Researcher: The target is a diguanylate cyclase from Vibrionales, and the binder is an antibody Fv with a heavy and a light chain.
Target sequence: MKDQSKQDELTGLYNRKKFDAIKLKEFELIYFDLDGLKKVNDRKGHKVGDLMIVRFSQALSQTVVEDEMVFRVGGDEFVATAQLGRGGDFVSQVSNLLHGENISFSYGIEVTNQDNFQQALEESDKAMYAMKQARSSVAADV
Starting binder, which serves as the first parent sequence: VH: QVQLQQSGAELMKPGASVKISCKATGYDDIDNVVEWVKQRPGHGLEWIGEIRIDDGTTHYNEKFKGKATFTADKSSNTAYMQLSSLTSEDSAVYYCARINEFDVGEIDYWGQGTSVTVSS VL: DIKMTQSPSSMYASLGERVTITCKASQDLENYLNWFQQKPGKSPKTLIYRASNLLDGVPSRFSGSGSGQDYSLTISSLEYEDMGIYYCLQGDEFPFTFGSGTKLEIK

Computed backbone of the complex, before any changes:
Amino acid sequence: MKDQSKQDELTGLYNRKKFDAIKLKEFELIYFDLDGLKKVNDRKGHKVGDLMIVRFSQALSQTVVEDEMVFRVGGDEFVATAQLGRGGDFVSQVSNLLHGENISFSYGIEVTNQDNFQQALEESDKAMYAMKQARSSVAADV
Amino acid sequence: QVQLQQSGAELMKPGASVKISCKATGYDDIDNVVEWVKQRPGHGLEWIGEIRIDDGTTHYNEKFKGKATFTADKSSNTAYMQLSSLTSEDSAVYYCARINEFDVGEIDYWGQGTSVTVSS
Amino acid sequence: DIKMTQSPSSMYASLGERVTITCKASQDLENYLNWFQQKPGKSPKTLIYRASNLLDGVPSRFSGSGSGQDYSLTISSLEYEDMGIYYCLQGDEFPFTFGSGTKLEIK
Repeated sequence: MKDQSKQDELTGLYNRKKFDAIKLKEFELIYFDLDGLKKVNDRKGHKVGDLMIVRFSQALSQTVVEDEMVFRVGGDEFVATAQLGRGGDFVSQVSNLLHGENISFSYGIEVTNQDNFQQALEESDKAMYAMKQARSSVAADV
Repeated sequence: QVQLQQSGAELMKPGASVKISCKATGYDDIDNVVEWVKQRPGHGLEWIGEIRIDDGTTHYNEKFKGKATFTADKSSNTAYMQLSSLTSEDSAVYYCARINEFDVGEIDYWGQGTSVTVSS
Repeated sequence: DIKMTQSPSSMYASLGERVTITCKASQDLENYLNWFQQKPGKSPKTLIYRASNLLDGVPSRFSGSGSGQDYSLTISSLEYEDMGIYYCLQGDEFPFTFGSGTKLEIK
């Protein structure tokens, strides 16, 4: 009962309430925004949109190792607390798991701790937004 | 692997109707949306509309309402387009194409095309 | 309807040259833009989906970029097999609309 208040019913991931209560030393905060969910919901319906969310959540859960945690903190917003140095590899593995389903996402990575996580959320969000802009341009350079 | 197999070429008289099929194979998607596209000789591409095979939901380009009618057979994963009251302007290659399960408006695979020729 | 202005309508380029083709939309597409290649007598082949994502099996010399109303397809080093007609398609809003095409020829 009490633990269910800290889990997202659709995905089984931890929710915002659990995220706000974590106690961690240093970690890499990864903020994810699932691309195109609103338009999928609007055009294909919430059943397809919910499946998209579940598939993304499964990719996050499959990537987690040891004490890493993943959270759904909004409709299309997710957070991971990755081990230091794993942020890039974490994202790459999630991308690989989703490649065959054409599910894409934007992300930002910031090193932080329990005391600084609010600022890290802001920096991760800025990095994610910059990644959206740069991803549209940078794919042309690779 | 994903494949879209279209029915063969059609030679038709003005005023007739023709039905083109598009069978999708090689995937396990719970949602399959088929796009229909027209290409006239020396012209570009025109979107006719789409049909969601699972529930029959359609969206038509207003230009083709009354000309094109979409149907689908979920059990065979086949989409159909019927063109009615054929004129010489309907002579074209017609493609079906697929939108990925978790995408909207983003075609990933194309059928081989079906040539329709309308002659007097 | 969203108007797609594709340029150039045709071009010549040399092997190994960097080639850029553009599409401008009459409104923000939120990156719902595809790029296709069509060779004579063949069906179109998708290269890029959602503005910048390369479809499996498409050579890495192809890339897509842009956002909002302005999008580009780039071939980093032109190869002989890249000759054909290139189209963009917006999938943001019904009716979906194509660019008029760019015919790419090698000198």
Structures and binding effects here are all worked out by computation from modelled interfaces; no experiment has tested any of them.

Researcher: Numbering runs straight along each chain as shown. The first mutant carries heavy D31W and light D92Y. Heavy D31 forms a salt bridge with the target's K44 and packs against its V48. Light D92 forms a salt bridge with the target's K39, and its backbone hydrogen-bonds to K39 and R43. Is this mutant predicted to bind more tightly or more loosely than the parent sequence?

Modeller: More loosely, by prediction, so the parent sequence stays as it is. The model gives no trustworthy placement for either new side chain. Together the replacements remove two acids that face lysines, which may be the cost, but the pair can't show which loss matters.

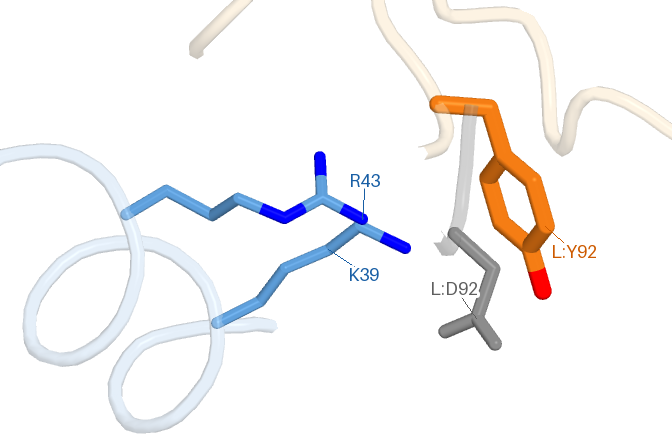
Light D92Y beside the target's K39 and R43, with the old side chain in gray, the new one in orange and the target's residues in blue. Dashes in these pictures mark polar contacts in a single prediction; the text counts only contacts that most of the models share.

Researcher: Next, heavy E101V with heavy D103N. Both old residues hydrogen-bond to the target's K44 through their backbones. How is the predicted favourability of binding affected?

Modeller: It goes up, and both replacements carry forward into a new parent sequence. The two backbone hydrogen bonds to K44 survive, and the side chain of N103 adds one to the backbone of the target's N102. Heavy F102, between them, loses its contact with V48. The extra hydrogen bond is a plausible reason for the gain, though the model doesn't separate the two replacements.

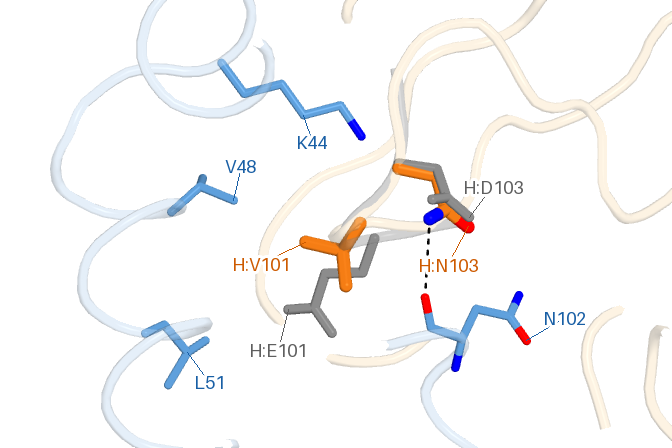
Heavy E101V and D103N, with the target's K44, V48, L51 and N102.

Researcher: If I introduce heavy F102R and light D92E, does predicted binding go down? Heavy F102 packs against the target's L51, M52, R55, E101 and I103, while light D92 still has its salt bridge with K39 and its backbone hydrogen bonds.

Modeller: Yes, it drops a long way, and the parent sequence is kept. Neither new side chain can be placed with confidence. D92E keeps its negative charge, whereas F102R puts a positive charge where an aromatic ring meets L51, M52 and I103. That mismatch is a likely contributor, but the two were changed together.

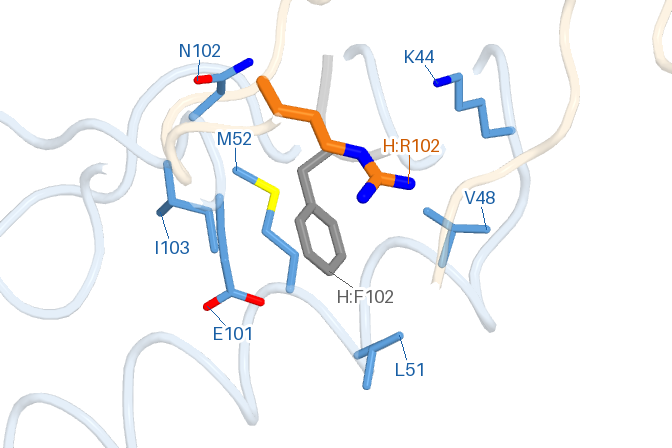
Heavy F102R laid onto the earlier design's pose, with the target's K44, V48, L51, M52, E101, N102 and I103.

Researcher: Now a light-chain pair, Y49T and N53I. The side chain of Y49 hydrogen-bonds to the backbone of the target's N102 and packs on that residue; N53 only grazes S104. Does this mutant bind more tightly or more loosely?

Modeller: More loosely, according to the model, so the parent sequence stands. T49 has no lasting contact with the target, and I53 still only grazes S104. Losing the tyrosine's broad ring from N102 probably hurts, although N53I may play a part.

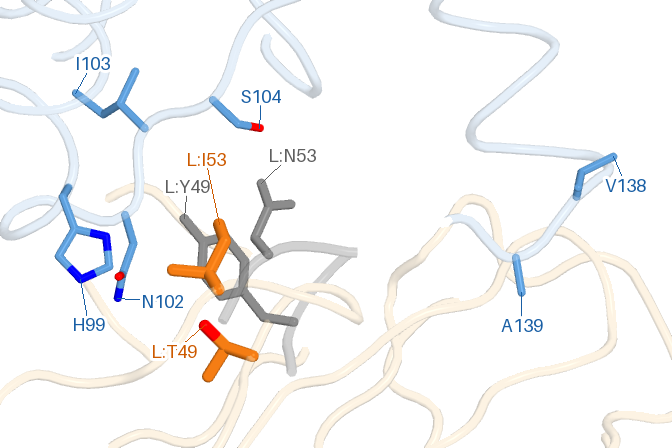
Light Y49T and N53I, with the target's H99, N102, I103, S104, V138 and A139.

Researcher: Take light N53R by itself, then, at the position that only grazes S104. What happens to the predicted favourability of binding?

Modeller: It goes down, and the replacement is dropped. Yet R53 gains a salt bridge with the target's D35, hydrogen bonds to S104 and S137, and packing on S104, while light Y49 gains a hydrogen bond to N102. The contacts don't explain this result; on paper they look like an improvement.

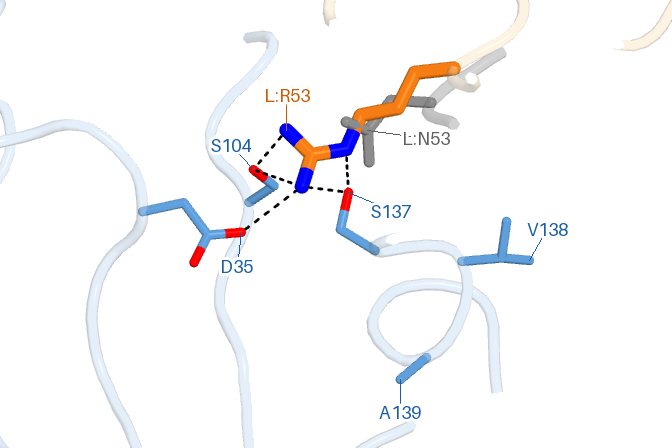
Light N53R, with the target's D35, S104, S137, V138 and A139.

Researcher: Does predicted binding go down with heavy R52Y and V104G? The side chain of R52 hydrogen-bonds to the backbone of the target's K44 and packs on that lysine. V104 packs on K39, V40 and R43.

Modeller: Yes, and by a large margin, so neither is kept. The model can't settle on a placement for either new residue. Glycine has no side chain to fill valine's place against K39, V40 and R43, which may explain part of the drop; R52Y could account for the rest.

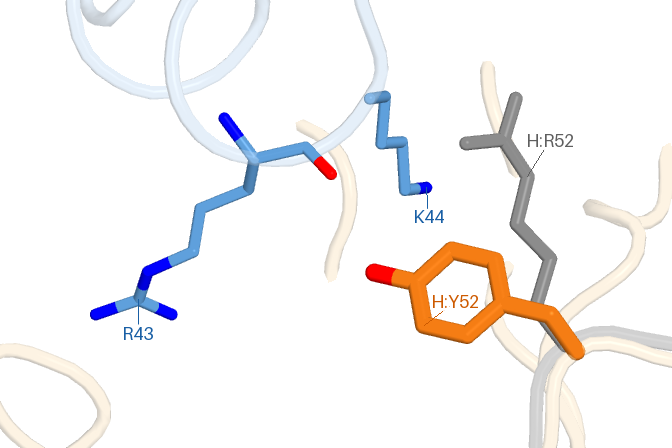
Heavy R52Y laid onto the earlier design's pose, with the target's R43 and K44.

Researcher: Heavy N100E comes alone. N100 hydrogen-bonds to the target's K44 through its backbone and packs on N102. Is the mutant tighter or looser than the parent sequence?

Modeller: Far looser, by prediction, and the parent sequence is unchanged. No reliable placement emerges for E100. The replacement trades a neutral side chain for a longer, charged one at a close contact, so poor fit is a reasonable suspicion. Here a single replacement accounts for the whole loss.

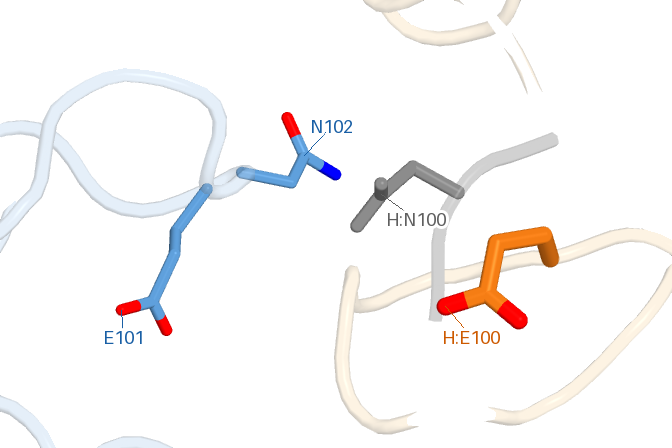
Heavy N100E, with the target's E101 and N102.

Researcher: Back to the light chain, with Y49E and N53T. The parent sequence still has Y49 bonded to and packed on the target's N102, and N53 grazing S104. How does the predicted favourability change?

Modeller: It goes down, and the pair is not adopted. E49 hydrogen-bonds to N102 but doesn't pack on it, and T53 only grazes N102. On the heavy chain, N100 gains a hydrogen bond to N102, F102 regains V48, and V104 gains a backbone hydrogen bond to R43, while N103 loses its bond to the backbone of N102. The missing aromatic ring is again a likely cost, as with Y49T, though position 53 changes in both mutants.

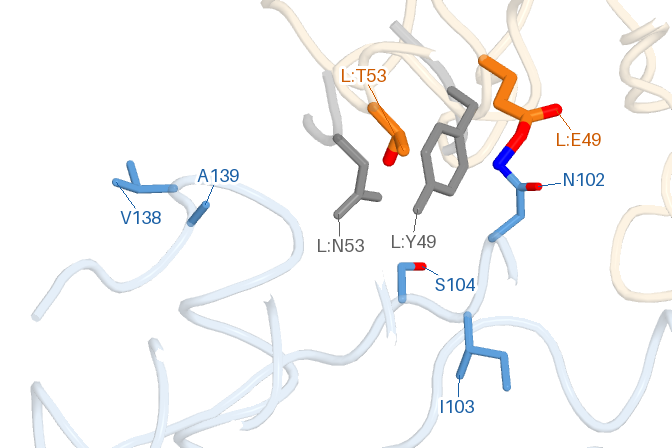
Light Y49E and N53T, with the target's N102, I103, S104, V138 and A139.

Researcher: If I introduce light S52L, does predicted binding go down? S52 has no lasting contact with the target.

Modeller: No, it holds about steady, so the parent sequence remains. L52 packs on the target's R135, and heavy N103 gains a hydrogen bond to N102. The new leucine contact probably sits at the margin and adds little.

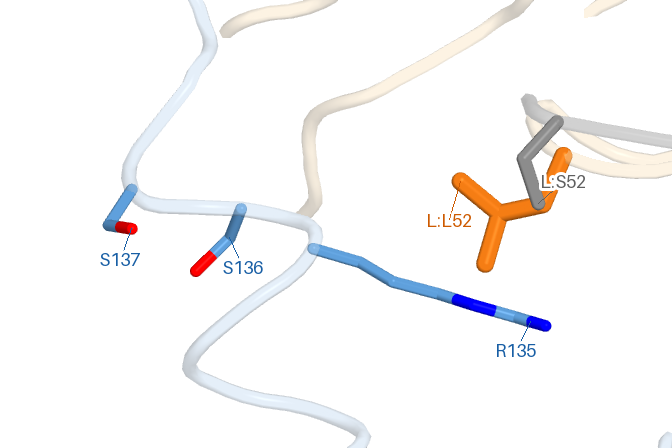
Light S52L, with the target's R135, S136 and S137.

Researcher: Light E93I next. E93 only grazes the target's R43. Does the mutant bind more tightly or more loosely?

Modeller: Neither; it is predicted to bind about as well, and the parent sequence is retained. I93 has no lasting contact. Heavy N103 gains a hydrogen bond to N102, while heavy N100 loses its packing there. E93 contributes so little contact that there is probably not much to lose.

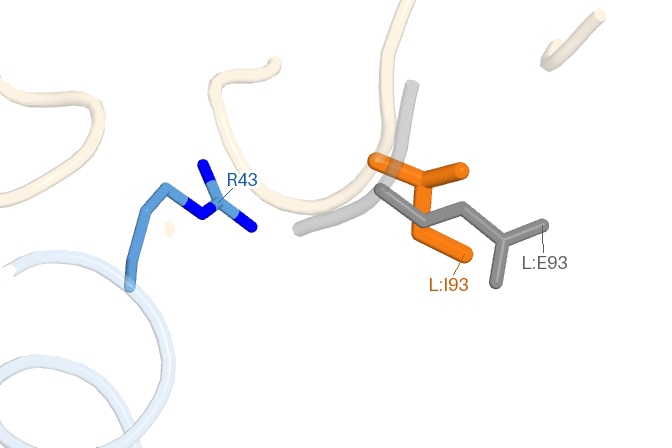
Light E93I, with the target's R43.

Researcher: Then heavy D31F with light D56S. In the current parent sequence D31 only grazes the target's V48, while D56 hydrogen-bonds to H99 and packs on it. How is predicted favourability affected?

Modeller: It is essentially unaffected, and the parent sequence stays. F31 packs on V48, and S56 keeps a hydrogen bond to H99, now through its backbone. Heavy N103 gains a hydrogen bond to N102 as N100 loses its packing there. New contacts may be offsetting lost ones, but a pair can also hide opposing effects.

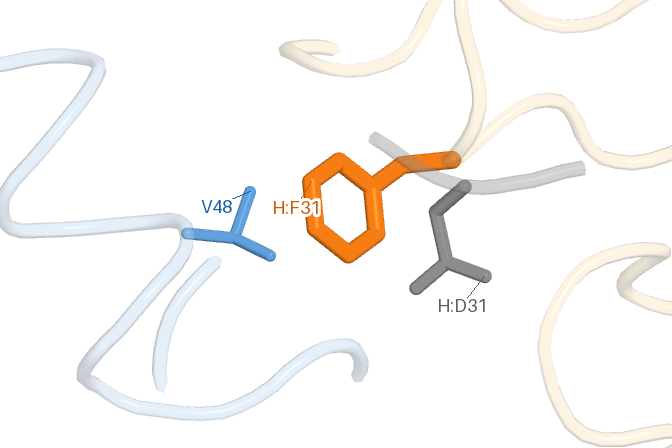
Heavy D31F, with the target's V48.

Researcher: Heavy V104P is a single replacement. V104 packs on the target's K39, V40 and R43. Does predicted binding go down?

Modeller: No, it goes up, and P104 joins the parent sequence. Proline packs on the same three residues and on K44 as well. Elsewhere, heavy D28 gains a salt bridge with R55, heavy F102 gains V48 but loses R55 and E101, light G91 gains a backbone hydrogen bond to R43, and heavy N103 loses its backbone bond to K44. The likely reason is that a compact, nonpolar side chain suits this spot and now reaches one more neighbour.

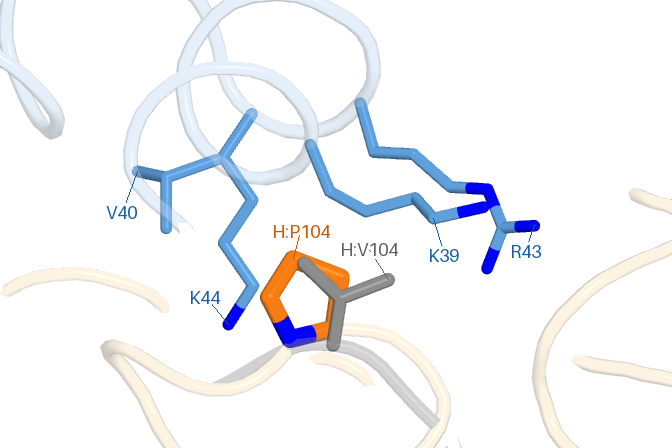
Heavy V104P, with the target's K39, V40, R43 and K44.

Researcher: What about heavy R52D with P104Y? R52 bonds to the backbone of the target's K44 and packs on it; P104 packs on K39, V40, R43 and K44. Tighter or looser?

Modeller: Much looser, the model predicts, so both are discarded. D52 has no lasting contact. Y104 packs on K39 and R43 and hydrogen-bonds to R43, but gives up V40 and K44. Heavy N103 newly packs on N102, while the D28 salt bridge with R55 and the G91 bond to R43 disappear. Losing both residues' hold on K44 is a plausible cause, with the shares unknown.

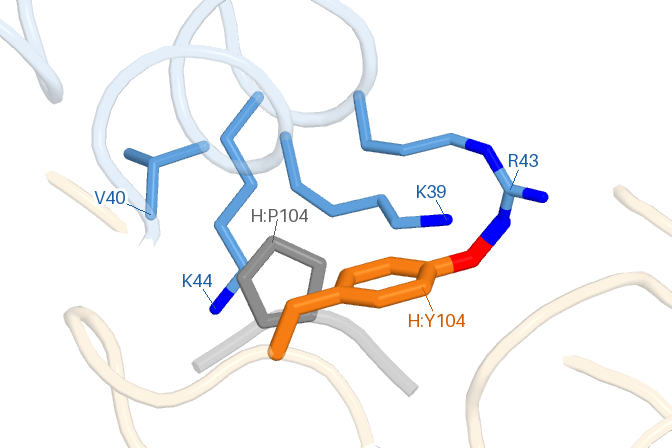
Heavy P104Y, with the target's K39, V40, R43 and K44.

Researcher: And light F96Y, where F96 only grazes the target's R43? What does it do to predicted favourability?

Modeller: Very little; the prediction is level, and the parent sequence stands. Y96 hydrogen-bonds to R43, but light G91 loses its backbone bond to the same residue. One polar contact seems to replace another.

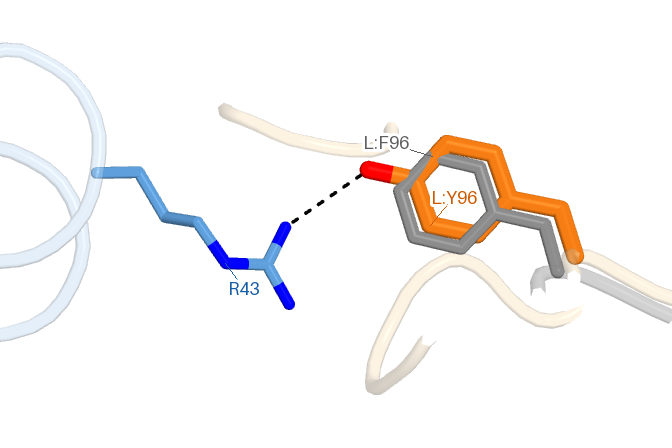
Light F96Y, with the target's R43.

Researcher: Which sequence is best overall, and how does it compare with the start?

Modeller: The parent sequence holding heavy E101V, D103N and V104P, which is predicted to bind far better than the starting design.
Final binder: VH: QVQLQQSGAELMKPGASVKISCKATGYDDIDNVVEWVKQRPGHGLEWIGEIRIDDGTTHYNEKFKGKATFTADKSSNTAYMQLSSLTSEDSAVYYCARINVFNPGEIDYWGQGTSVTVSS VL: DIKMTQSPSSMYASLGERVTITCKASQDLENYLNWFQQKPGKSPKTLIYRASNLLDGVPSRFSGSGSGQDYSLTISSLEYEDMGIYYCLQGDEFPFTFGSGTKLEIK

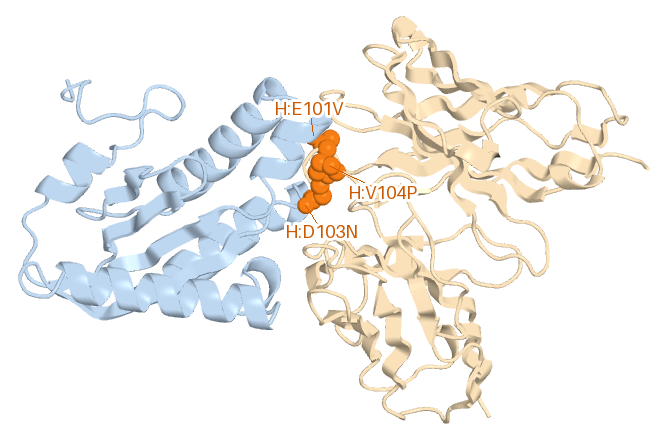
The whole final complex, with the target in pale blue, the binder in pale orange and the side chains that differ from the start as orange spheres.

Researcher: What does this target want from a binder?

Modeller: The predictions favor a heavy-chain loop, positions 100 to 104, set against the target's K39, R43, K44 and N102. Position 104 wants something compact and nonpolar: proline beats valine on its own, while glycine and tyrosine appear only in poor pairs with changes at 52. Position 102 suits a large aromatic against L51, M52 and I103, and a charge there looks risky. Position 100 should stay asparagine, since glutamate alone is very costly. V101 and N103 are favored over the two acids, but only as a pair.

Researcher: And around that loop?

Modeller: Keep heavy R52 on K44 and light Y49 on N102; every mutant that changes either is predicted to be worse, though always with a partner change. Light D92, opposite K39, also looks worth keeping, with the same doubt. Leave light N53 alone, because arginine there is unfavorable despite its added contacts. Light 52, 93 and 96 tolerate the single replacements tried, and heavy 31 and light 56 tolerate theirs as a pair. Above all, avoid judging a replacement by the number of contacts it gains.